# Nanobody substitutions against bacterial ribosomal protein bL17

Target, large ribosomal subunit protein bL17: MPRPRKGKRLGGSASHQKAILSNLTEALIWDEQITTTLTKAKVLRPYAEKIITKARRGDLHSRRLVLRHLSDLEVITKLFDEIAPRYKERPGGYTRIVKLGPRRGDNAEMAMIELV

Starting nanobody, numbered sequentially: DVQLVESGGGLVQPGGSLRLSCAASGRDFSDDAMGWFRQAPGKEREFVVAINDDVITKDAVSLEGRFTISRDNAKNTVYLQINSLRPEDTAVYYCASSARRGFPKLNREDSYDYWGQGTLVTVSS

Predicted structure:
Amino acid sequence: MPRPRKGKRLGGSASHQKAILSNLTEALIWDEQITTTLTKAKVLRPYAEKIITKARRGDLHSRRLVLRHLSDLEVITKLFDEIAPRYKERPGGYTRIVKLGPRRGDNAEMAMIELV
Amino acid sequence: DVQLVESGGGLVQPGGSLRLSCAASGRDFSDDAMGWFRQAPGKEREFVVAINDDVITKDAVSLEGRFTISRDNAKNTVYLQINSLRPEDTAVYYCASSARRGFPKLNREDSYDYWGQGTLVTVSS
Repeated sequence: MPRPRKGKRLGGSASHQKAILSNLTEALIWDEQITTTLTKAKVLRPYAEKIITKARRGDLHSRRLVLRHLSDLEVITKLFDEIAPRYKERPGGYTRIVKLGPRRGDNAEMAMIELV
Repeated sequence: DVQLVESGGGLVQPGGSLRLSCAASGRDFSDDAMGWFRQAPGKEREFVVAINDDVITKDAVSLEGRFTISRDNAKNTVYLQINSLRPEDTAVYYCASSARRGFPKLNREDSYDYWGQGTLVTVSS
């Protein structure tokens, strides 16, 4: 049976992709606005928004779920104490992507992703 | 034996541009996060912009589109392009690097392991 492929990939193995997404999510939560490639921003958005949705619950179970994805305790504290409370009346759509065009050098398409 | 050396500072007129360079030596810095900070006379040193891999983080004030970070891993060098210079941009500009694994908080000075000695940018009025 051919191996099914789900969602976008950032290259490499699934655990490498998860490590990249975890680091990007922590950067987004900490800085609230980052610039990266459009490809990374598009893959990051649904991953980060699922984590924010879990954090909106605010209970111990949701903290354990978030710890499966994030490791920096200061970032996690910011997520639960500052970020998630902003969205208690908002069931989704916590991020915005703005296309910035190609960067010089390799012409990679760049984007800004931010918390709304 | 790690060393970071900033260059490219000088006296410029308002509205002008400068490109600052930070030459790294002692090892390969391709995997390091690199940041720029500045310290105006009589003020605390403040974060300007950083790059980690292809992720860029900027201070909100400096993001008026005037500051651009880039890196050239073949030359082990990071750059700061400053456009539309204003008198308030007058400062000593510092380059810093972080070799930490995982996510360093790039807007914090304590995230960086090595620092250059700085290059002075003066914008005349």

All structures and effects on binding here are computed predictions, not measurements.

## R108S

Problem: Is R108S a good or bad idea for binding?

Solution: A bad idea; predicted binding drops sharply. In the starting design, our first template, CDR3 residue R108 forms a salt bridge with target E74. Serine is short and uncharged, which may explain why the mutant finds no reliable pose.

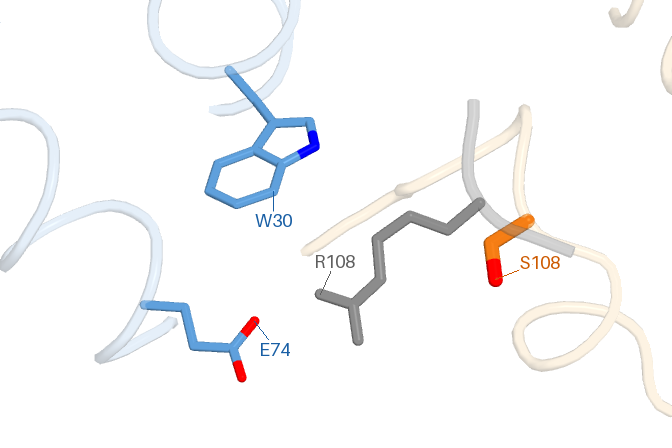
R108S near target W30 and E74, with the old side chain gray, the new one orange and target residues blue. The close-ups each come from a single predicted structure, whose polar contacts are dashed; some don't hold up in repeat predictions, and the text doesn't count them.

## G102Q

Problem: Does G102Q leave affinity intact?

Solution: No, predicted affinity actually increases, making this the template. In CDR3, G102 grazes target N23, while glutamine makes no lasting contact. Binder F103 loses some packing, but CDR2 gains backbone hydrogen bonds, from D54 to target T36 and K58 to target Q33. The benefit seems indirect, perhaps from restricting a flexible loop.

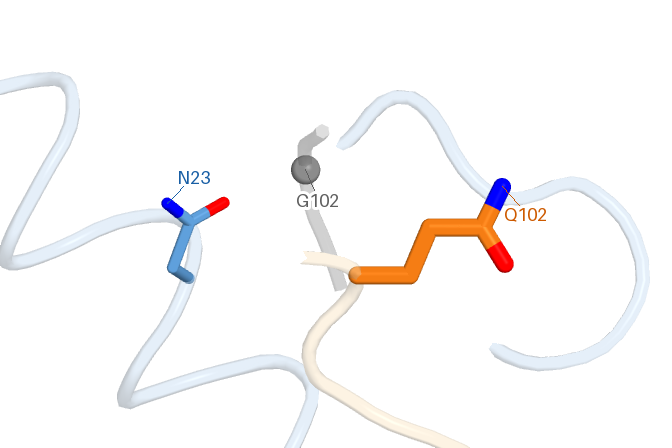
G102Q beside target N23.

## V55I, I56L, T57S, F103I

Problem: How should this mutant rank against the template?

Solution: Far below it in predicted binding. The pose shifts and both recently gained backbone bonds disappear. In CDR2, I55 loses valine's contact with target I34, L56 keeps its backbone bond to target T35, and S57 only brushes target D31. I103 trades packing on target A27 for a backbone bond to N23. No substitution can be blamed individually.

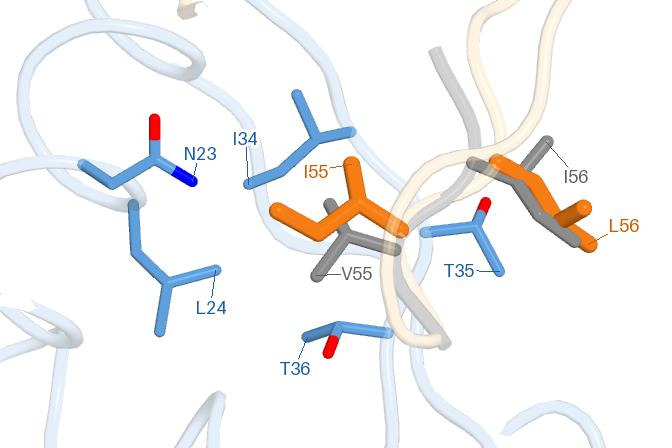
V55I and I56L near target L24, I34 and T35.

## T57I, R101K, F103Y, P104A

Problem: Are these substitutions a good or bad idea?

Solution: A good idea; predicted affinity rises, and all four enter the template. I57 rests against target D31, which threonine only skimmed, and K101 now grazes target N23. Residue 103's ring moves from target A27 to N23 and L24. A104 keeps proline's contact with target E26, but not W30 or V75. Better packing at 57 and 103 may outweigh the losses, though neither change is isolated.

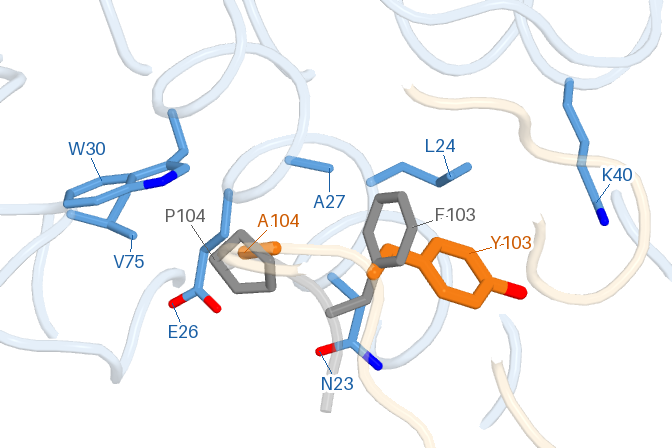
P104A and F103Y near target N23, L24, E26 and W30.

## Y103R

Problem: Does Y103R leave affinity intact?

Solution: No, predicted affinity drops. Tyrosine lies against target N23 and L24, whereas arginine hardly reaches N23. A flexible, charged chain seems a poor replacement for a flat ring on this helix.

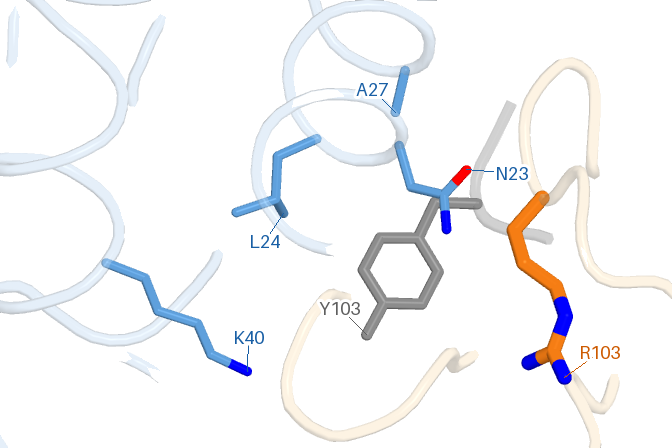
Y103R near target N23 and L24.

## Y103E

Problem: Where should Y103E rank against the template?

Solution: Below it in predicted binding. Glutamate gives up the ring's packing and approaches the similarly charged target D72, while binder D54 loses a hydrogen bond to target T36. Since either charge does worse at 103, lost packing is the likely common cause.

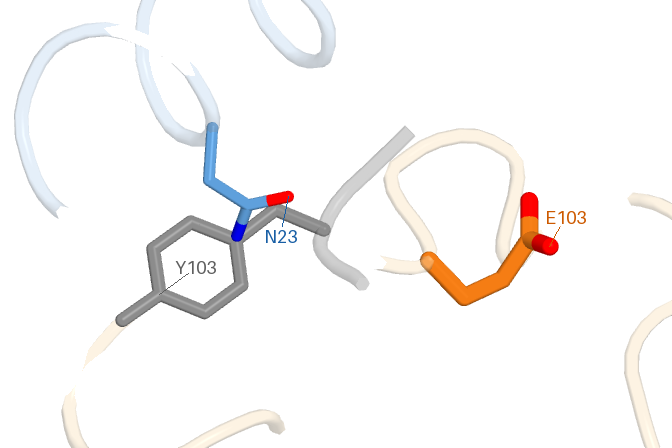
Y103E near target N23, with the old binder laid onto the new pose.

## I57K, K101Y, K105E, R108F

Problem: Is this combination a good or bad idea?

Solution: A bad idea; predicted binding falls steeply, with no dependable pose. In the template, binder K105 forms salt bridges with target D72 and E74, and R108 with E74. Reversing one charge and removing the other probably spoils this pairing, although the changes at 57 and 101 may contribute.

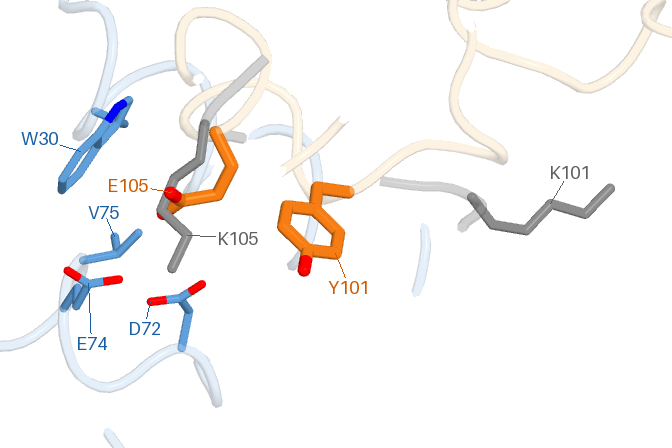
K105E and K101Y with target W30, D72 and E74, the mutant laid onto the template's pose.

## N107L

Problem: Does N107L leave affinity intact?

Solution: No, predicted affinity drops sharply, and no convincing pose emerges. CDR3 residue N107 hydrogen-bonds to target W30. Leucine is similar in size, but its side chain cannot form that bond.

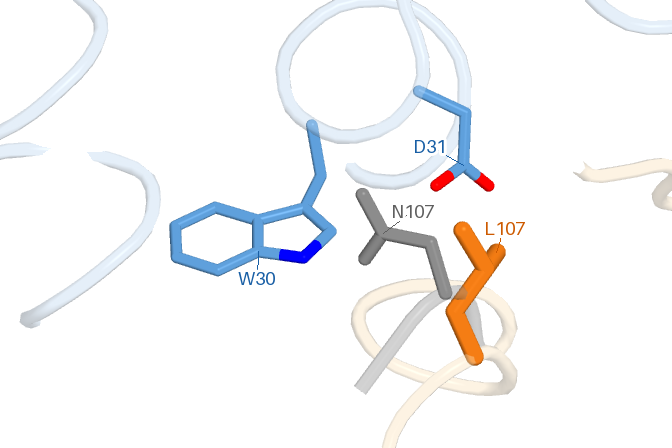
N107L near target W30 and D31.

## N107D

Problem: How should N107D rank against the template?

Solution: About level in predicted binding, so the template keeps asparagine. Aspartate preserves the hydrogen bond to target W30, and its closeness to the negative target D31 appears tolerable.

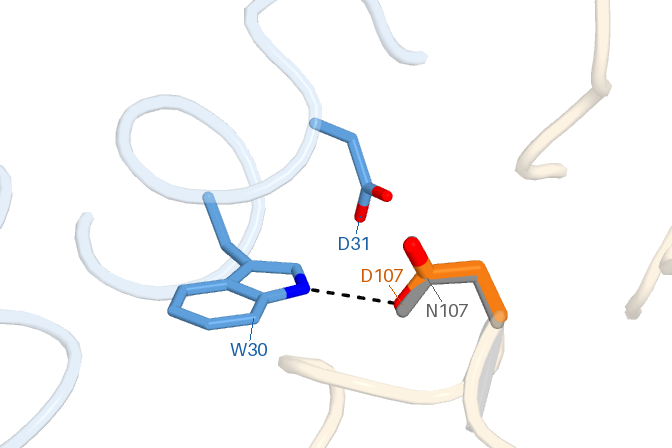
N107D near target W30 and D31.

## N107M

Problem: Is N107M a good or bad idea?

Solution: A bad idea; predicted binding falls far. Methionine loses the bond to target W30 and merely skims D31, and extra packing by binder I56 and K105 does not compensate. Together, the substitutions at 107 suggest that a short hydrogen-bonding side chain is needed.

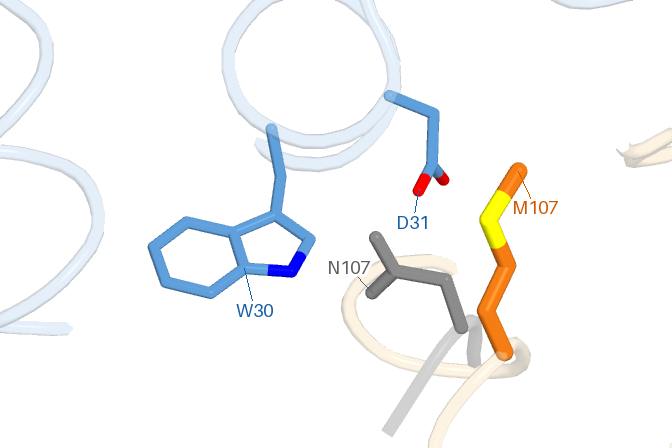
N107M near target W30 and D31.

## N52K

Problem: Does N52K leave affinity intact?

Solution: No, predicted affinity increases greatly, and this becomes the template. Neither residue at this CDR2 position steadily touches the target. Elsewhere, binder I56 gains packing on target T35, A104 gains packing on W30, and Y103 adds a backbone bond to N23. Binder D53 loses its salt bridge to target K40, and V55 its contact with I34. The loops may settle differently, but the contacts do not reveal why.

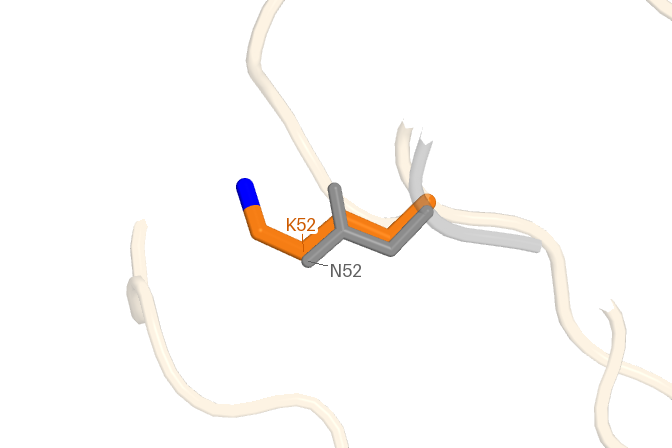
N52K, with no target residue close enough to draw.

## I56V, K105Y, N107I, R108L

Problem: Where should this mutant rank against the template?

Solution: Far below it in predicted binding, without a credible pose. It removes the charges pairing with target D72 and E74 and the side chain bonding to W30, and shortens the residue against T35. Earlier single substitutions at 107 and 108 suggest that either loss could suffice.

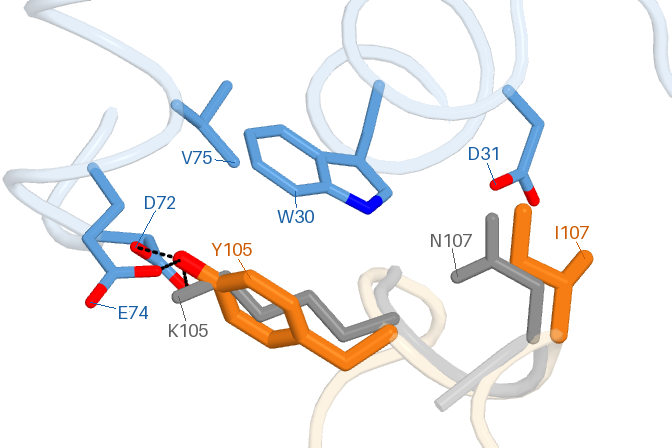
K105Y and N107I near target W30, D31, D72 and E74.

## I56T, I57T, Y103V, K105Y

Problem: Are these substitutions a good or bad idea?

Solution: A bad idea; predicted binding plunges, and no pose is reliable. Smaller side chains replace those covering target T35, D31, I34, N23 and L24, and tyrosine cannot reproduce binder K105's salt bridges. These probable costs cannot be separated.

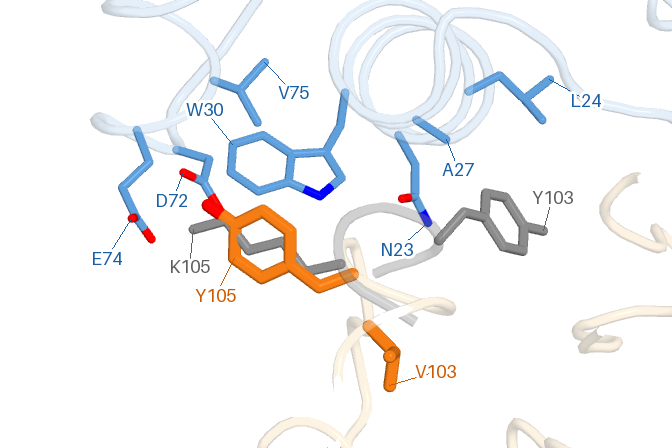
K105Y and Y103V near target N23, L24, W30 and E74, the mutant laid onto the template's pose.

## I56Q

Problem: Does I56Q leave affinity intact?

Solution: No, predicted affinity drops sharply. Glutamine keeps the backbone bond to target T35 but loses isoleucine's packing there. Binder Y103 also loses its bond to target N23, and A104 its contact with W30. Backbone pairing alone seems insufficient at this strand.

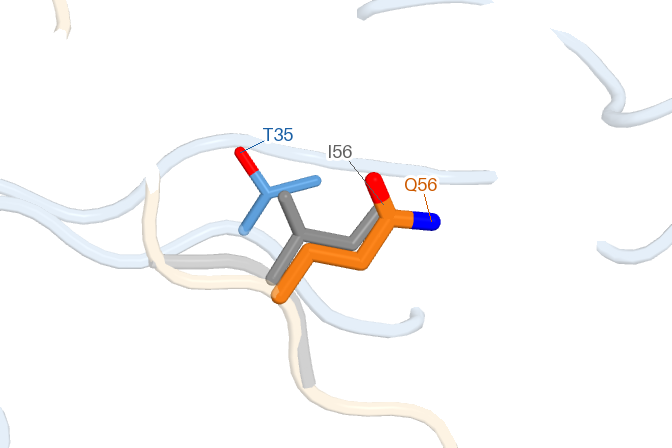
I56Q beside target T35.

## V55R

Problem: How should V55R rank against the template?

Solution: Far below it in predicted binding, with no trustworthy pose. Binder V55 only lightly touches target L24, T35 and T36, but a long, charged arginine may not fit between that helix and strand.

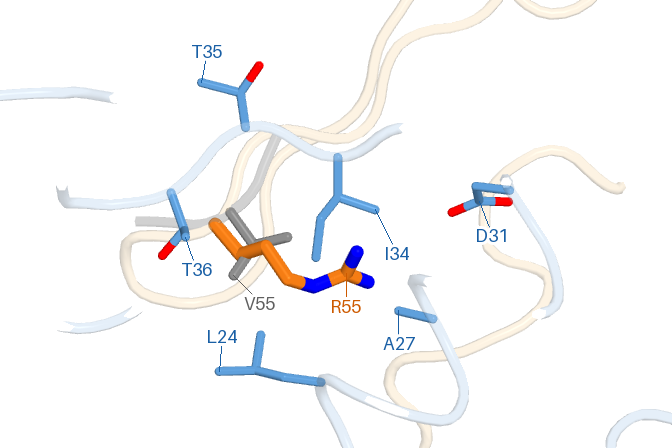
V55R near target L24, I34, T35 and T36.

## I57H

Problem: Is I57H a good or bad idea?

Solution: A bad idea; predicted binding falls steeply. Histidine gains a hydrogen bond to target D31 but gives up isoleucine's packing on D31 and I34. Binder K101 and Y103 also lose their backbone bonds to target N23. Nonpolar fit appears more valuable here than the new bond.

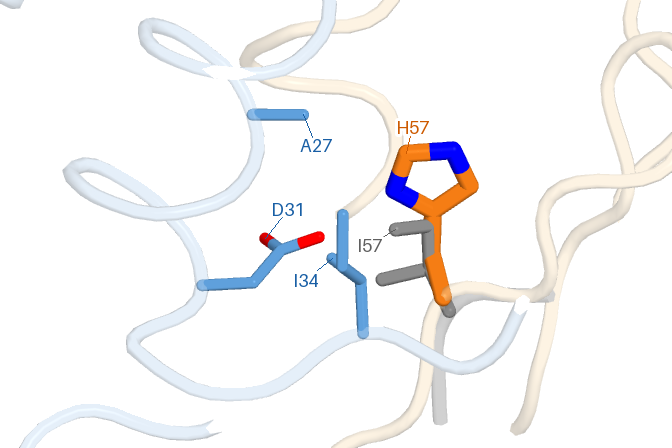
I57H near target A27, D31 and I34.

## I56V, I57L, Y103S, R108K

Problem: Does this combination leave affinity intact?

Solution: No, predicted affinity drops greatly, and the pose becomes uncertain. Serine removes the ring lying on target N23 and L24, a plausible cost. The milder changes could also disturb packing on target T35 and I34 or the salt bridge to E74.

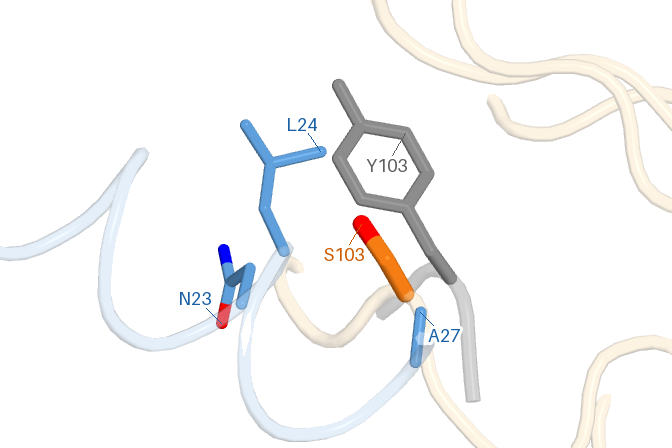
Y103S near target N23, L24 and A27.

## D54E, Y103R, A104Q, K105R

Problem: Where should this mutant rank against the template?

Solution: Far below it in predicted binding, again without a reliable pose. Y103R was unfavorable alone in an earlier template. The other substitutions lengthen side chains already fitted against target T36 and K40 (binder D54), E26 and W30 (A104), and D72 and E74 (K105), so crowding may contribute.

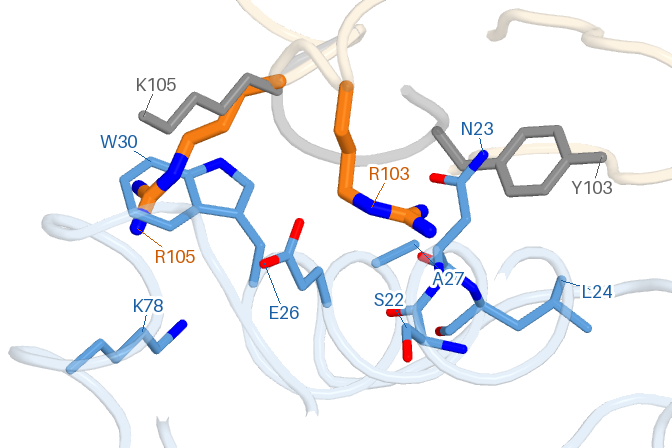
Y103R and K105R near target N23, L24, E26 and W30, the mutant laid onto the template's pose.

## The final design

The best design carries N52K, T57I, R101K, G102Q, F103Y and P104A. It is predicted to bind far better than the start, with a confidently modelled interface.

Final sequence: DVQLVESGGGLVQPGGSLRLSCAASGRDFSDDAMGWFRQAPGKEREFVVAIKDDVIIKDAVSLEGRFTISRDNAKNTVYLQINSLRPEDTAVYYCASSARKQYAKLNREDSYDYWGQGTLVTVSS

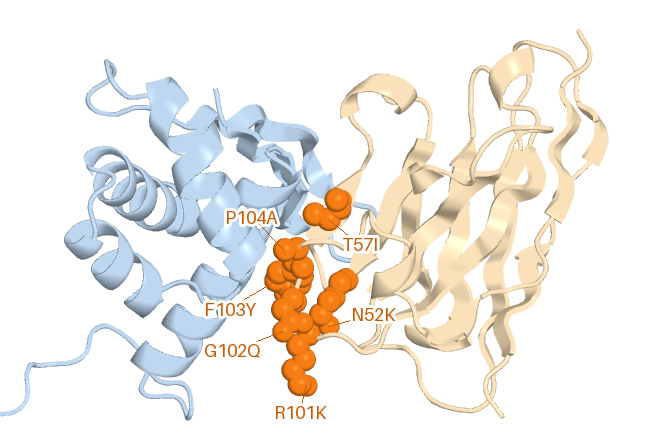
The final complex, with the target pale blue, the binder pale orange and side chains that differ from the start as orange spheres.

## What the target wants

In CDR2, the predictions favor isoleucine at 56 and 57, pairing with the target strand at T35 and packing on D31 and I34. Binder D54 bonds to target T36 and K40, although it was never changed alone.

In CDR3, they favor an aromatic ring at 103 against target N23 and L24, asparagine or aspartate at 107 for target W30, and positive side chains at 105 and 108 facing the acidic D72 and E74 patch. The evidence for K105 comes only from contacts and combined substitutions. Binder K52 and Q102 appear to help indirectly.

The predictions disfavor arginine at 55, glutamine at 56, histidine at 57, either charge at 103, nonpolar side chains at 107 and serine at 108.